Q: How does a binder grip a surface where charged arginines sit among greasy side chains and exposed loop backbone? That is the problem posed by this site on the DUF4326 domain-containing protein from Mycobacterium avium complex.

The target sequence is: MPERIQRRRVKGFVMPVEAIYVGRPTIFGNPWKVKHGFEVDGPGLYFLGDGYHDADDIDTAHQFAADLYREWLEQGSNSRALACRRIDETAVDRDALDRRRRRILGQLPSLRGRDLACWCPPGLACHGDVLLELANQEVSIGGL

The starting binder, a nanobody, is: EVQLVESGGGLVQAGGSLRLSCVASGITDSSSQMAWYRQPPGNERDWVATIAPGLVMYADSVKGRFTVSRDNAKNTLYLQMNSLEPEDTATYYCWDAKRDIWGQGTLVTVSS

In silico complex, binder last:
Amino acid sequence: MPERIQRRRVKGFVMPVEAIYVGRPTIFGNPWKVKHGFEVDGPGLYFLGDGYHDADDIDTAHQFAADLYREWLEQGSNSRALACRRIDETAVDRDALDRRRRRILGQLPSLRGRDLACWCPPGLACHGDVLLELANQEVSIGGL
Amino acid sequence: EVQLVESGGGLVQAGGSLRLSCVASGITDSSSQMAWYRQPPGNERDWVATIAPGLVMYADSVKGRFTVSRDNAKNTLYLQMNSLEPEDTATYYCWDAKRDIWGQGTLVTVSS
């Protein structure tokens, strides 16, 4: 079973040869990131709560970032973070995000059966979990 | 200490070809995952191609025209660029996933 692997910057860590790193700066990286433990930042969050979202704890923050990632991949510009048309008045480029989304979805077959590496600790939700699930599904995601 | 050095950029006419190289110096083992990115003038750095064992991926805009490959004996990553278009004008960077490092870039200019 393919797994999510934590990449670590510690002496002696070696990323498995067959794992694919899916964090930044790869196209797979999550546009929504956890900052300062509980803060989630990323495109469109100004219109959900003053430019970012403060969670109650670190688990909730990571789950929220992963949920935004999943929604973006599944719903595109209709996802909760990106649906507000006021985003077009900001520096956020919704068309670029949609092009990146389409590239990610088109590459899911290439990730099938591969372990995926990111920086997130094993006990916290991660966009890598979303990619792992989507890449290993038997059924195409909704015309996706 | 590992450094990445790109080369092979230059001025080329539309429809032409170039081959970019990225040499990894100071390396004792090959990275499993490497990629090419490009930054058009006045724009953000954009993904071009990725190579890893058993996996090669291309941006839609270059698929069929560009080929990424590598020679592990020479610690060199290549990007063969065919049927070049003015929109391919950019500084091209290589990236090593294992070490999270970038080269300094090589400029490609495609004229009409």
């Amino acid at each position: 079973m393919p797994e999510r692997i934590q990449r670590r910057r510690v002496k002696g860590f070696v990323m498995p040869v067959e794992a694919i790193y899916v964090g930044r700066p790869t196209i797979f990286g999550n546009p929504w990131k956890v900052k300062h433990g509980f803060e989630v930042d990323g495109p469109g969050l100004y219109f959900l709560g003053d430019g970012y979202h403060d969670a109650d704890d670190i688990d909730t923050a990571h789950q929220f970032a992963a949920d935004l990632y999943r929604e973006w991949l599944e719903q595109g510009s209709n996802s909760r973070a990106l649906a507000c048309r006021r985003i077009d008045e900001t520096a956020v480029d919704r068309d670029a995000l949609d092009r990146r989304r389409r590239r990610i979805l088109g590459q899911l077959p290439s990730l099938r059966g591969r372990d995926l590496a990111c920086w997130c600790p094993p006990g916290l939700a991660c966009h890598g979990d979303v990619l792992l699930e989507l890449a290993n599904q038997e059924v195409s995601i909704g015309g996706l | 200490e590992v450094q990445l050095v790109e080369s092979g950029g230059g001025l080329v006419q539309a429809g032409g070809s170039l081959r970019l190289s990225c040499v990894a110096s100071g390396i004792t083992d090959s990275s499993s995952q490497m990629a090419w990115y490009r930054q058009p003038p006045g724009n953000e750095r954009d993904w071009v191609a990725t190579i890893a064992p058993g996996l090669v991926m291309y941006a839609d805009s270059v698929k069929g025209r560009f080929t990424v490959s590598r020679d592990n004996a020479k610690n060199t990553l290549y990007l063969q660029m065919n049927s070049l278009e003015p929109e391919d004008t950019a500084t091209y960077y290589c990236w090593d996933a294992k070490r999270d490092i970038w080269g300094q870039g090589t400029l490609v200019t495609v004229s009409s």

Numbering runs sequentially along each chain, not by an antibody scheme. Where does the binder sit?

A: Every structure and outcome here comes from computation, not from an assay. In the starting model, binder Trp95 lies against target Tyr21, Pro25 and Thr26, and binder Gln33 also meets Tyr21. CDR2 covers target Ile20, Phe28, Ser110 and Arg114, while CDR3 reaches target Arg7 and Arg9. The framework contributes through Tyr37, Trp47 and Trp102.

Q: Would the P53F variant be a stronger or a weaker candidate for binding the target?

A: Weaker, by prediction. Binder Pro53 in CDR2 makes a backbone hydrogen bond to target Arg114. With phenylalanine there, the model cannot place the binder reliably, perhaps because the loop needs proline's rigidity or compactness. The starting design remains the current lead.

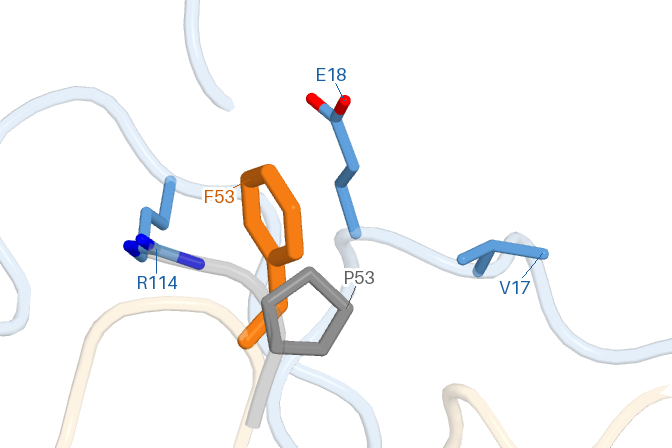
P53F near target Val17, Glu18 and Arg114, with the old side chain gray, the new one orange and target residues blue. Here and below, any dashes link polar atoms that lie close in one sampled model; some don't hold up in repeat predictions, and the text doesn't count them.

Q: If the D100E variant were built, would it beat the current lead?

A: Yes, the prediction says so. Binder Asp100 in CDR3 forms a salt bridge with target Arg9. Glutamate, one carbon longer, pairs with both Arg7 and Arg9 and rests against Arg7 and Trp119. That reach seems to outweigh the packing lost between binder Ser32 and target Val17, and between binder Trp47 and target Arg103. D100E is carried forward.

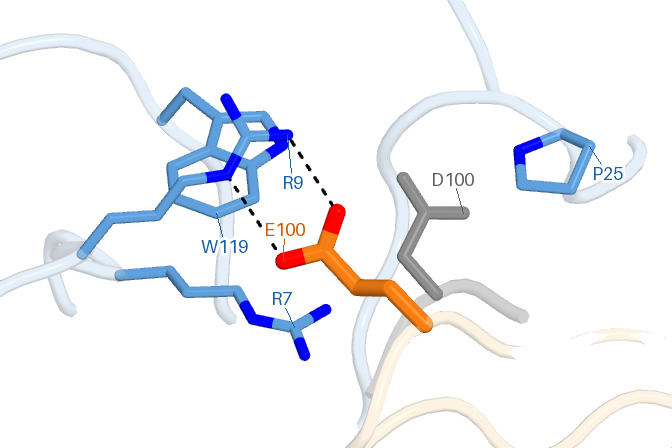
D100E with target Arg7, Arg9, Pro25 and Trp119.

Q: Is complex formation favored or disfavored by Q33K+E100A?

A: Strongly disfavored in the model. Binder Gln33 in CDR1 lies against target Tyr21 and hydrogen-bonds to its backbone, while binder Glu100 supplies the salt bridges. The variant has no dependable docked position. Adding a positive charge and removing a negative one could both hurt near arginines, but their effects cannot be separated here.

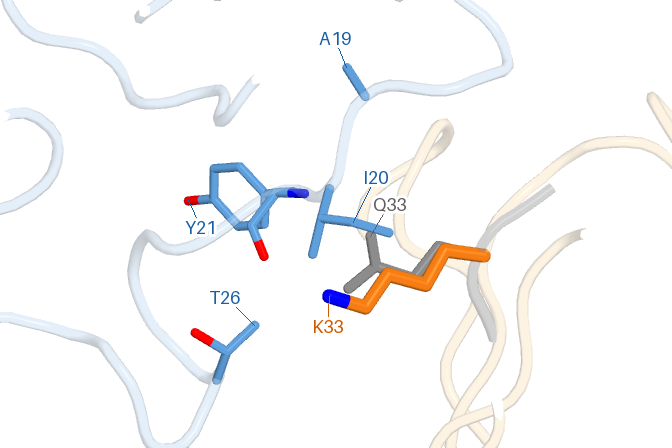
Q33K laid onto the earlier design's pose, near target Ala19, Ile20, Tyr21 and Thr26.

Q: With Q33R, would the binder hold the target more firmly?

A: No, it is predicted to hold far less firmly. Again no convincing pose emerges, this time with Glu100 intact. The neutral amide of binder Gln33 probably fits against target Tyr21 in a way that a longer, positive side chain cannot.

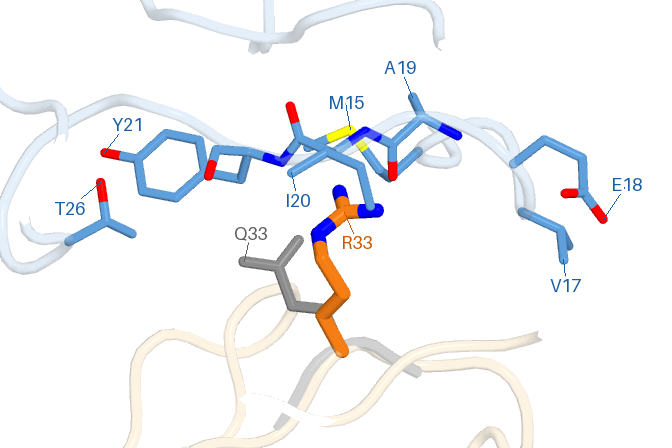
Q33R laid onto the earlier design's pose, near target Val17, Ala19, Ile20, Tyr21 and Thr26.

Q: Does W95F make a stronger or a weaker candidate?

A: Much weaker, the model suggests. Binder Trp95 in CDR3 spans target Tyr21, Pro25 and Thr26, whereas phenylalanine reaches only Pro25. Binder Glu100 gains a hydrogen bond to target Trp119, but that apparently cannot make up for the smaller ring.

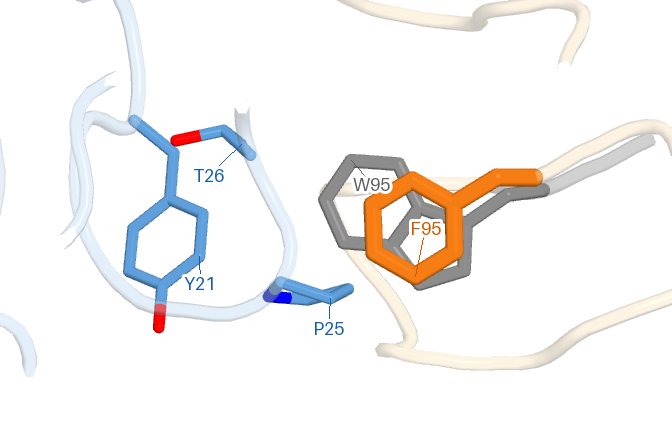
W95F with target Tyr21, Pro25 and Thr26.

Q: Would an S32D variant outdo the current lead?

A: No, it is expected to fall short. Neither serine nor aspartate at this CDR1 position keeps a lasting contact with the target, so the contacts do not explain the decline.

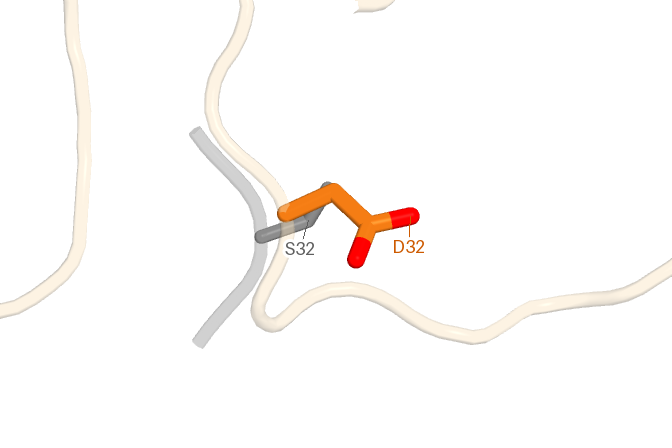
S32D, with no target residue close enough to be drawn.

Q: Does V56E+A59T favor or disfavor the complex?

A: It is predicted to favor it. Both replacements are in CDR2. Binder Ala59 only grazes target Arg103, while threonine's hydroxyl allows a hydrogen bond to it. Position 56 stays out of regular contact as valine or glutamate. The new bond may help, as may a negative charge near an arginine-rich site, but neither replacement is tested alone. Both join the current lead.

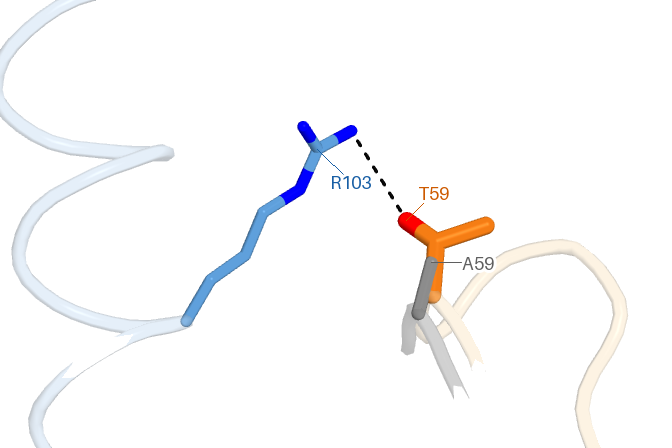
A59T with target Arg103.

Q: Would S32K tighten the binder's grip?

A: No, the computed grip is much looser. Binder Ser32 brushes target Val17 in the current lead, and lysine finds no stable partner. So small a loss hardly explains the drop. Since both charges fare poorly, this position may prefer a small, neutral residue.

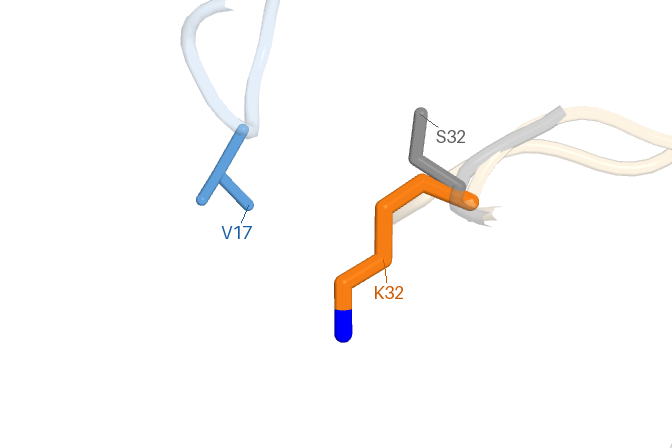
S32K with target Val17.

Q: Is A52L a stronger or a weaker candidate?

A: Stronger, according to the prediction. Binder Ala52 in CDR2 scarcely reaches target Ile20, whereas leucine packs against it, plausibly filling a hydrophobic gap. Binder Trp47 also gains packing against target Gln107, binder Tyr58 a backbone hydrogen bond to Gln107, and binder Leu55 packing against target Arg114. Binder Met57 lets go of target Phe28 and Gln107. A52L is kept.

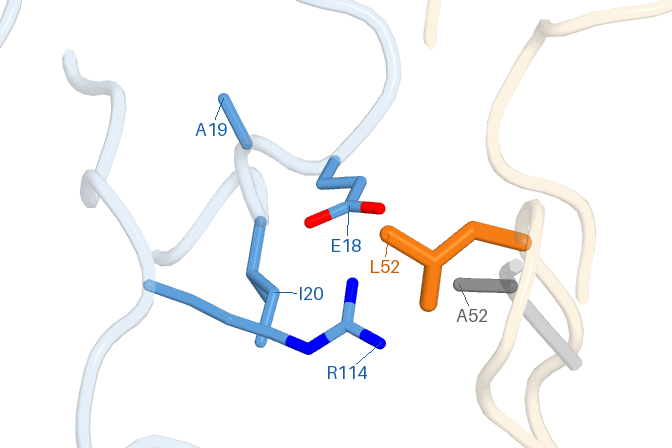
A52L with target Glu18, Ala19, Ile20 and Arg114.

Q: If built, would W95E beat the current lead?

A: No, it is predicted to fall far short. Glutamate keeps only target Pro25, giving up Tyr21 and Thr26. Binder Lys98 picks up target Met15, and binder Glu100 hydrogen-bonds to target Trp119, but a carboxylate is probably a poor substitute for a broad ring on this largely nonpolar patch.

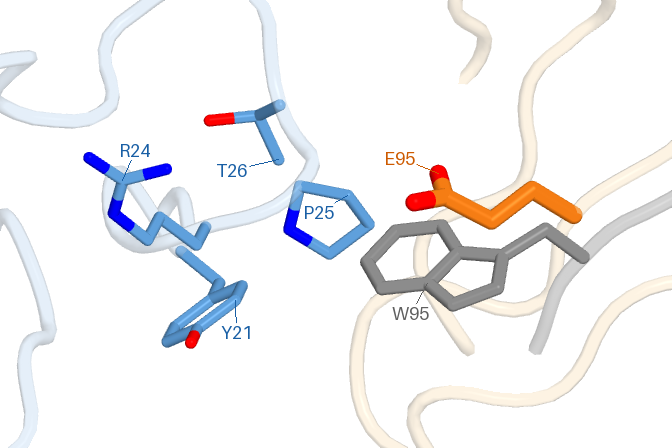
W95E with target Tyr21, Arg24, Pro25 and Thr26.

Q: Is binding favored or disfavored by G54L+A97T?

A: Heavily disfavored, as modelled. Binder Gly54 in CDR2 hydrogen-bonds through its backbone to target Arg114, while leucine merely skims Glu18 and Arg114. In CDR3, Thr97 keeps alanine's backbone bond to target Arg7 and adds packing against target Tyr21. Meanwhile binder Trp95 loses Tyr21, and binder Pro53 loses target Val17 and Arg114. Threonine may crowd the tryptophan and leucine may distort CDR2, but this pair cannot apportion the blame.

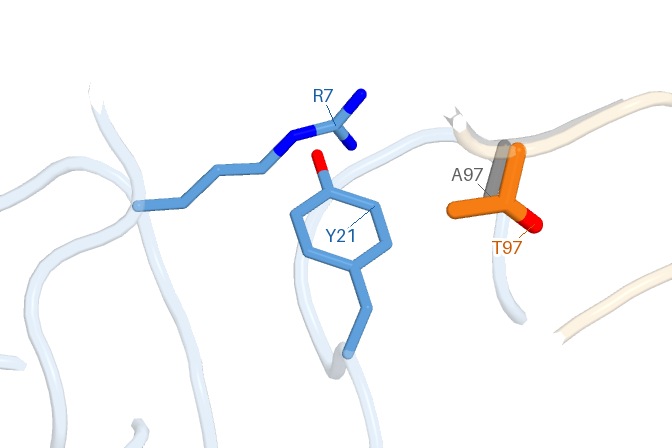
A97T with target Arg7 and Tyr21.

Q: With W95M, would the binder hold on more firmly?

A: No, far less firmly in the prediction. Methionine also retains only target Pro25. The binder shifts, losing the bond from its Tyr58 to target Gln107 and the packing of its Glu100 against target Trp119. With aromatic, acidic and flexible nonpolar substitutes all faring poorly, tryptophan's broad shape appears to be what counts.

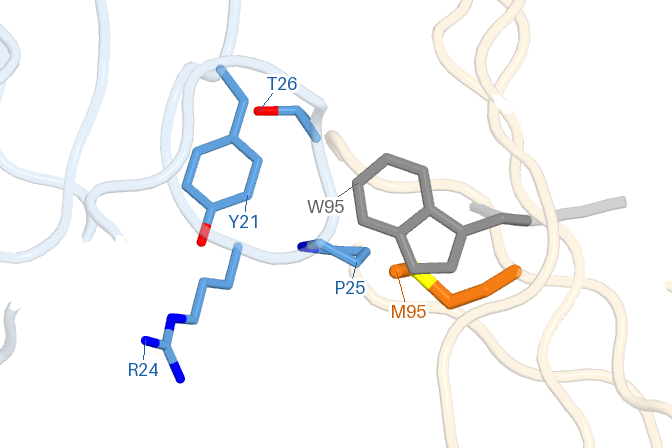
W95M with target Tyr21, Arg24, Pro25 and Thr26.

Q: Would L55M+K98Y be a stronger or a weaker candidate?

A: It is computed to be much weaker. Binder Met55 in CDR2 touches target Ile20, Ser110 and Arg114, just as leucine does. Binder Tyr98 in CDR3 preserves lysine's backbone bond to target Arg7 and adds packing against target Met15. These contacts account for none of the decline, and either replacement could be responsible.

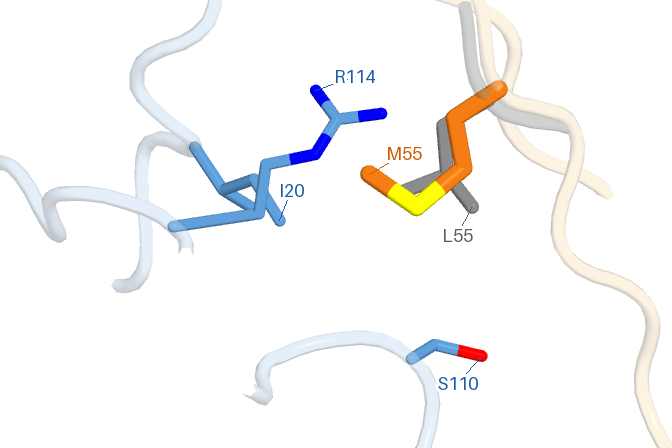
L55M with target Ile20, Ser110 and Arg114.

Q: Would G54L by itself surpass the current lead?

A: No, it is expected to trail, though by less than G54L+A97T does. Binder position 54 keeps its backbone bond to target Arg114, so no lost contact explains this. Glycine may allow a loop shape that strains leucine. The comparison suggests that A97T adds harm in the pair.

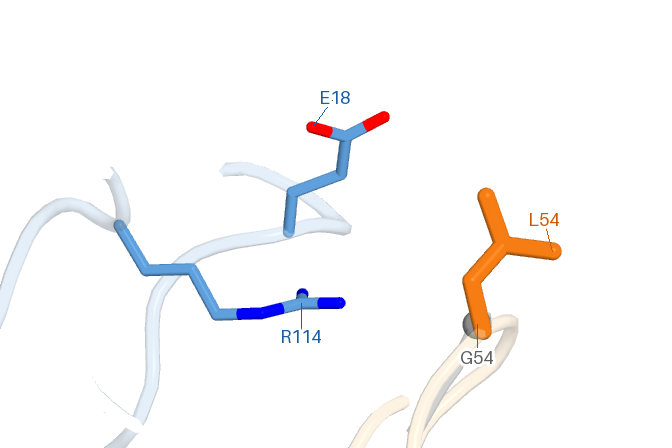
G54L with target Glu18 and Arg114.

Q: Does L52R favor or disfavor complex formation?

A: The prediction strongly disfavors it. Binder Leu52 nestles against target Ile20, and with arginine the model settles on no trustworthy pose. A long, positive side chain probably suits neither that hydrophobic partner nor nearby target Arg114.

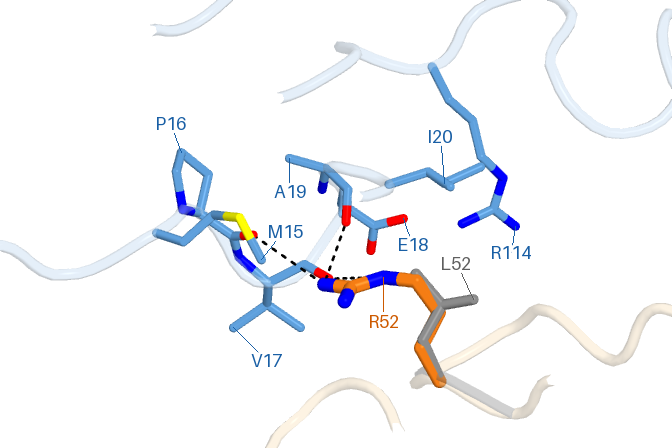
L52R near target Val17, Glu18, Ala19, Ile20 and Arg114.

Q: Would P53L give a firmer hold?

A: No, the modelled hold is far weaker. Leucine keeps the backbone bond to target Arg114 but loses the packing that binder Pro53 makes against target Val17 in the current lead. Taken with P53F, this suggests that proline's compact, rigid ring matters more than hydrophobic bulk.

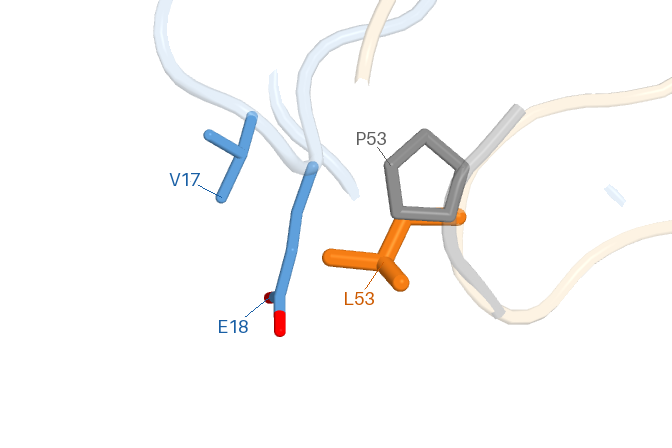
P53L with target Val17 and Glu18.

Q: Is L55Y+T59D a stronger or a weaker candidate?

A: Weaker, in the prediction. Binder Tyr55 still lies against target Ser110 and Arg114 and hydrogen-bonds to the Ser110 backbone, but loses leucine's contact with Ile20. Binder Thr59 only lightly touches target Arg103 in the current lead, whereas aspartate forms a salt bridge. Binder Met57 regains target Phe28, and binder Pro53 loses its bond to target Arg114. The gains apparently do not offset the losses, though neither replacement can be judged separately.

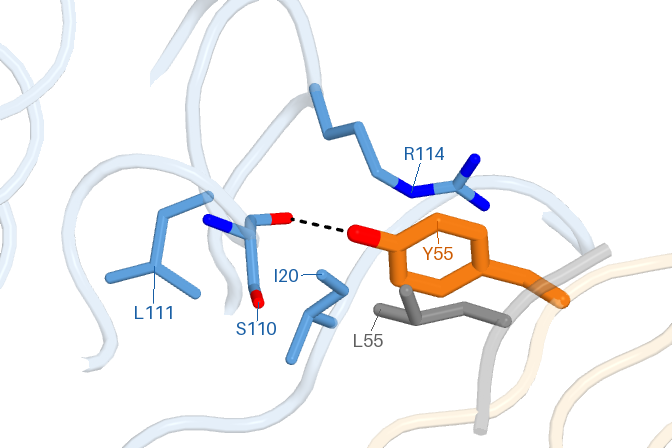
L55Y with target Ile20, Ser110, Leu111 and Arg114.

Q: Which design comes out best overall?

A: The one carrying A52L+V56E+A59T+D100E. It is predicted to bind far better than the starting design, and its modelled interface is confident.

Its sequence is: EVQLVESGGGLVQAGGSLRLSCVASGITDSSSQMAWYRQPPGNERDWVATILPGLEMYTDSVKGRFTVSRDNAKNTLYLQMNSLEPEDTATYYCWDAKREIWGQGTLVTVSS

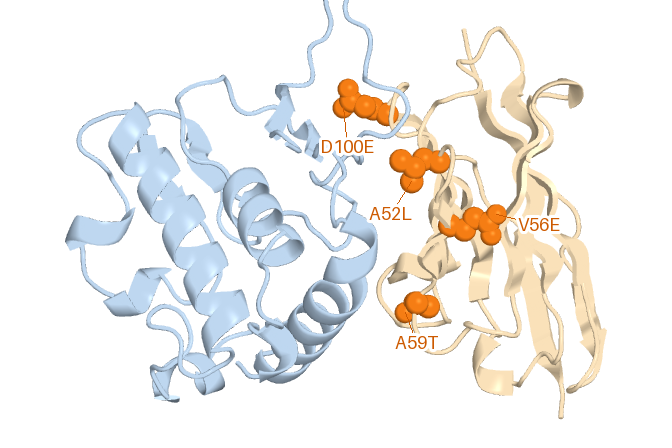
The whole final complex, with the target pale blue, the binder pale orange and the side chains that differ from the start as orange spheres.

Q: What does this target want from a binder?

A: The predictions favor tryptophan at binder position 95 across target Tyr21, Pro25 and Thr26, with a neutral glutamine at 33 against Tyr21. Binder position 100 does best with glutamate, an acid long enough to pair with target Arg9 while resting on Trp119.

In CDR2, they favor leucines at 52 and 55 against target Ile20, with Pro53 and Gly54 presenting their backbone to target Arg114. Glu56 and Thr59 are supported only as a pair. In the final model, binder Tyr37 and Trp102 also cover target Pro25, binder Asp46 pairs with target Arg103, and the backbone of binder Ala97 and Lys98 holds target Arg7.

The predictions argue against positive side chains at binder positions 33 and 52, either charge at 32, added bulk at 53 or 54, and anything smaller at 95. An extra contact is no guarantee of better predicted binding, especially when it comes at the cost of existing packing.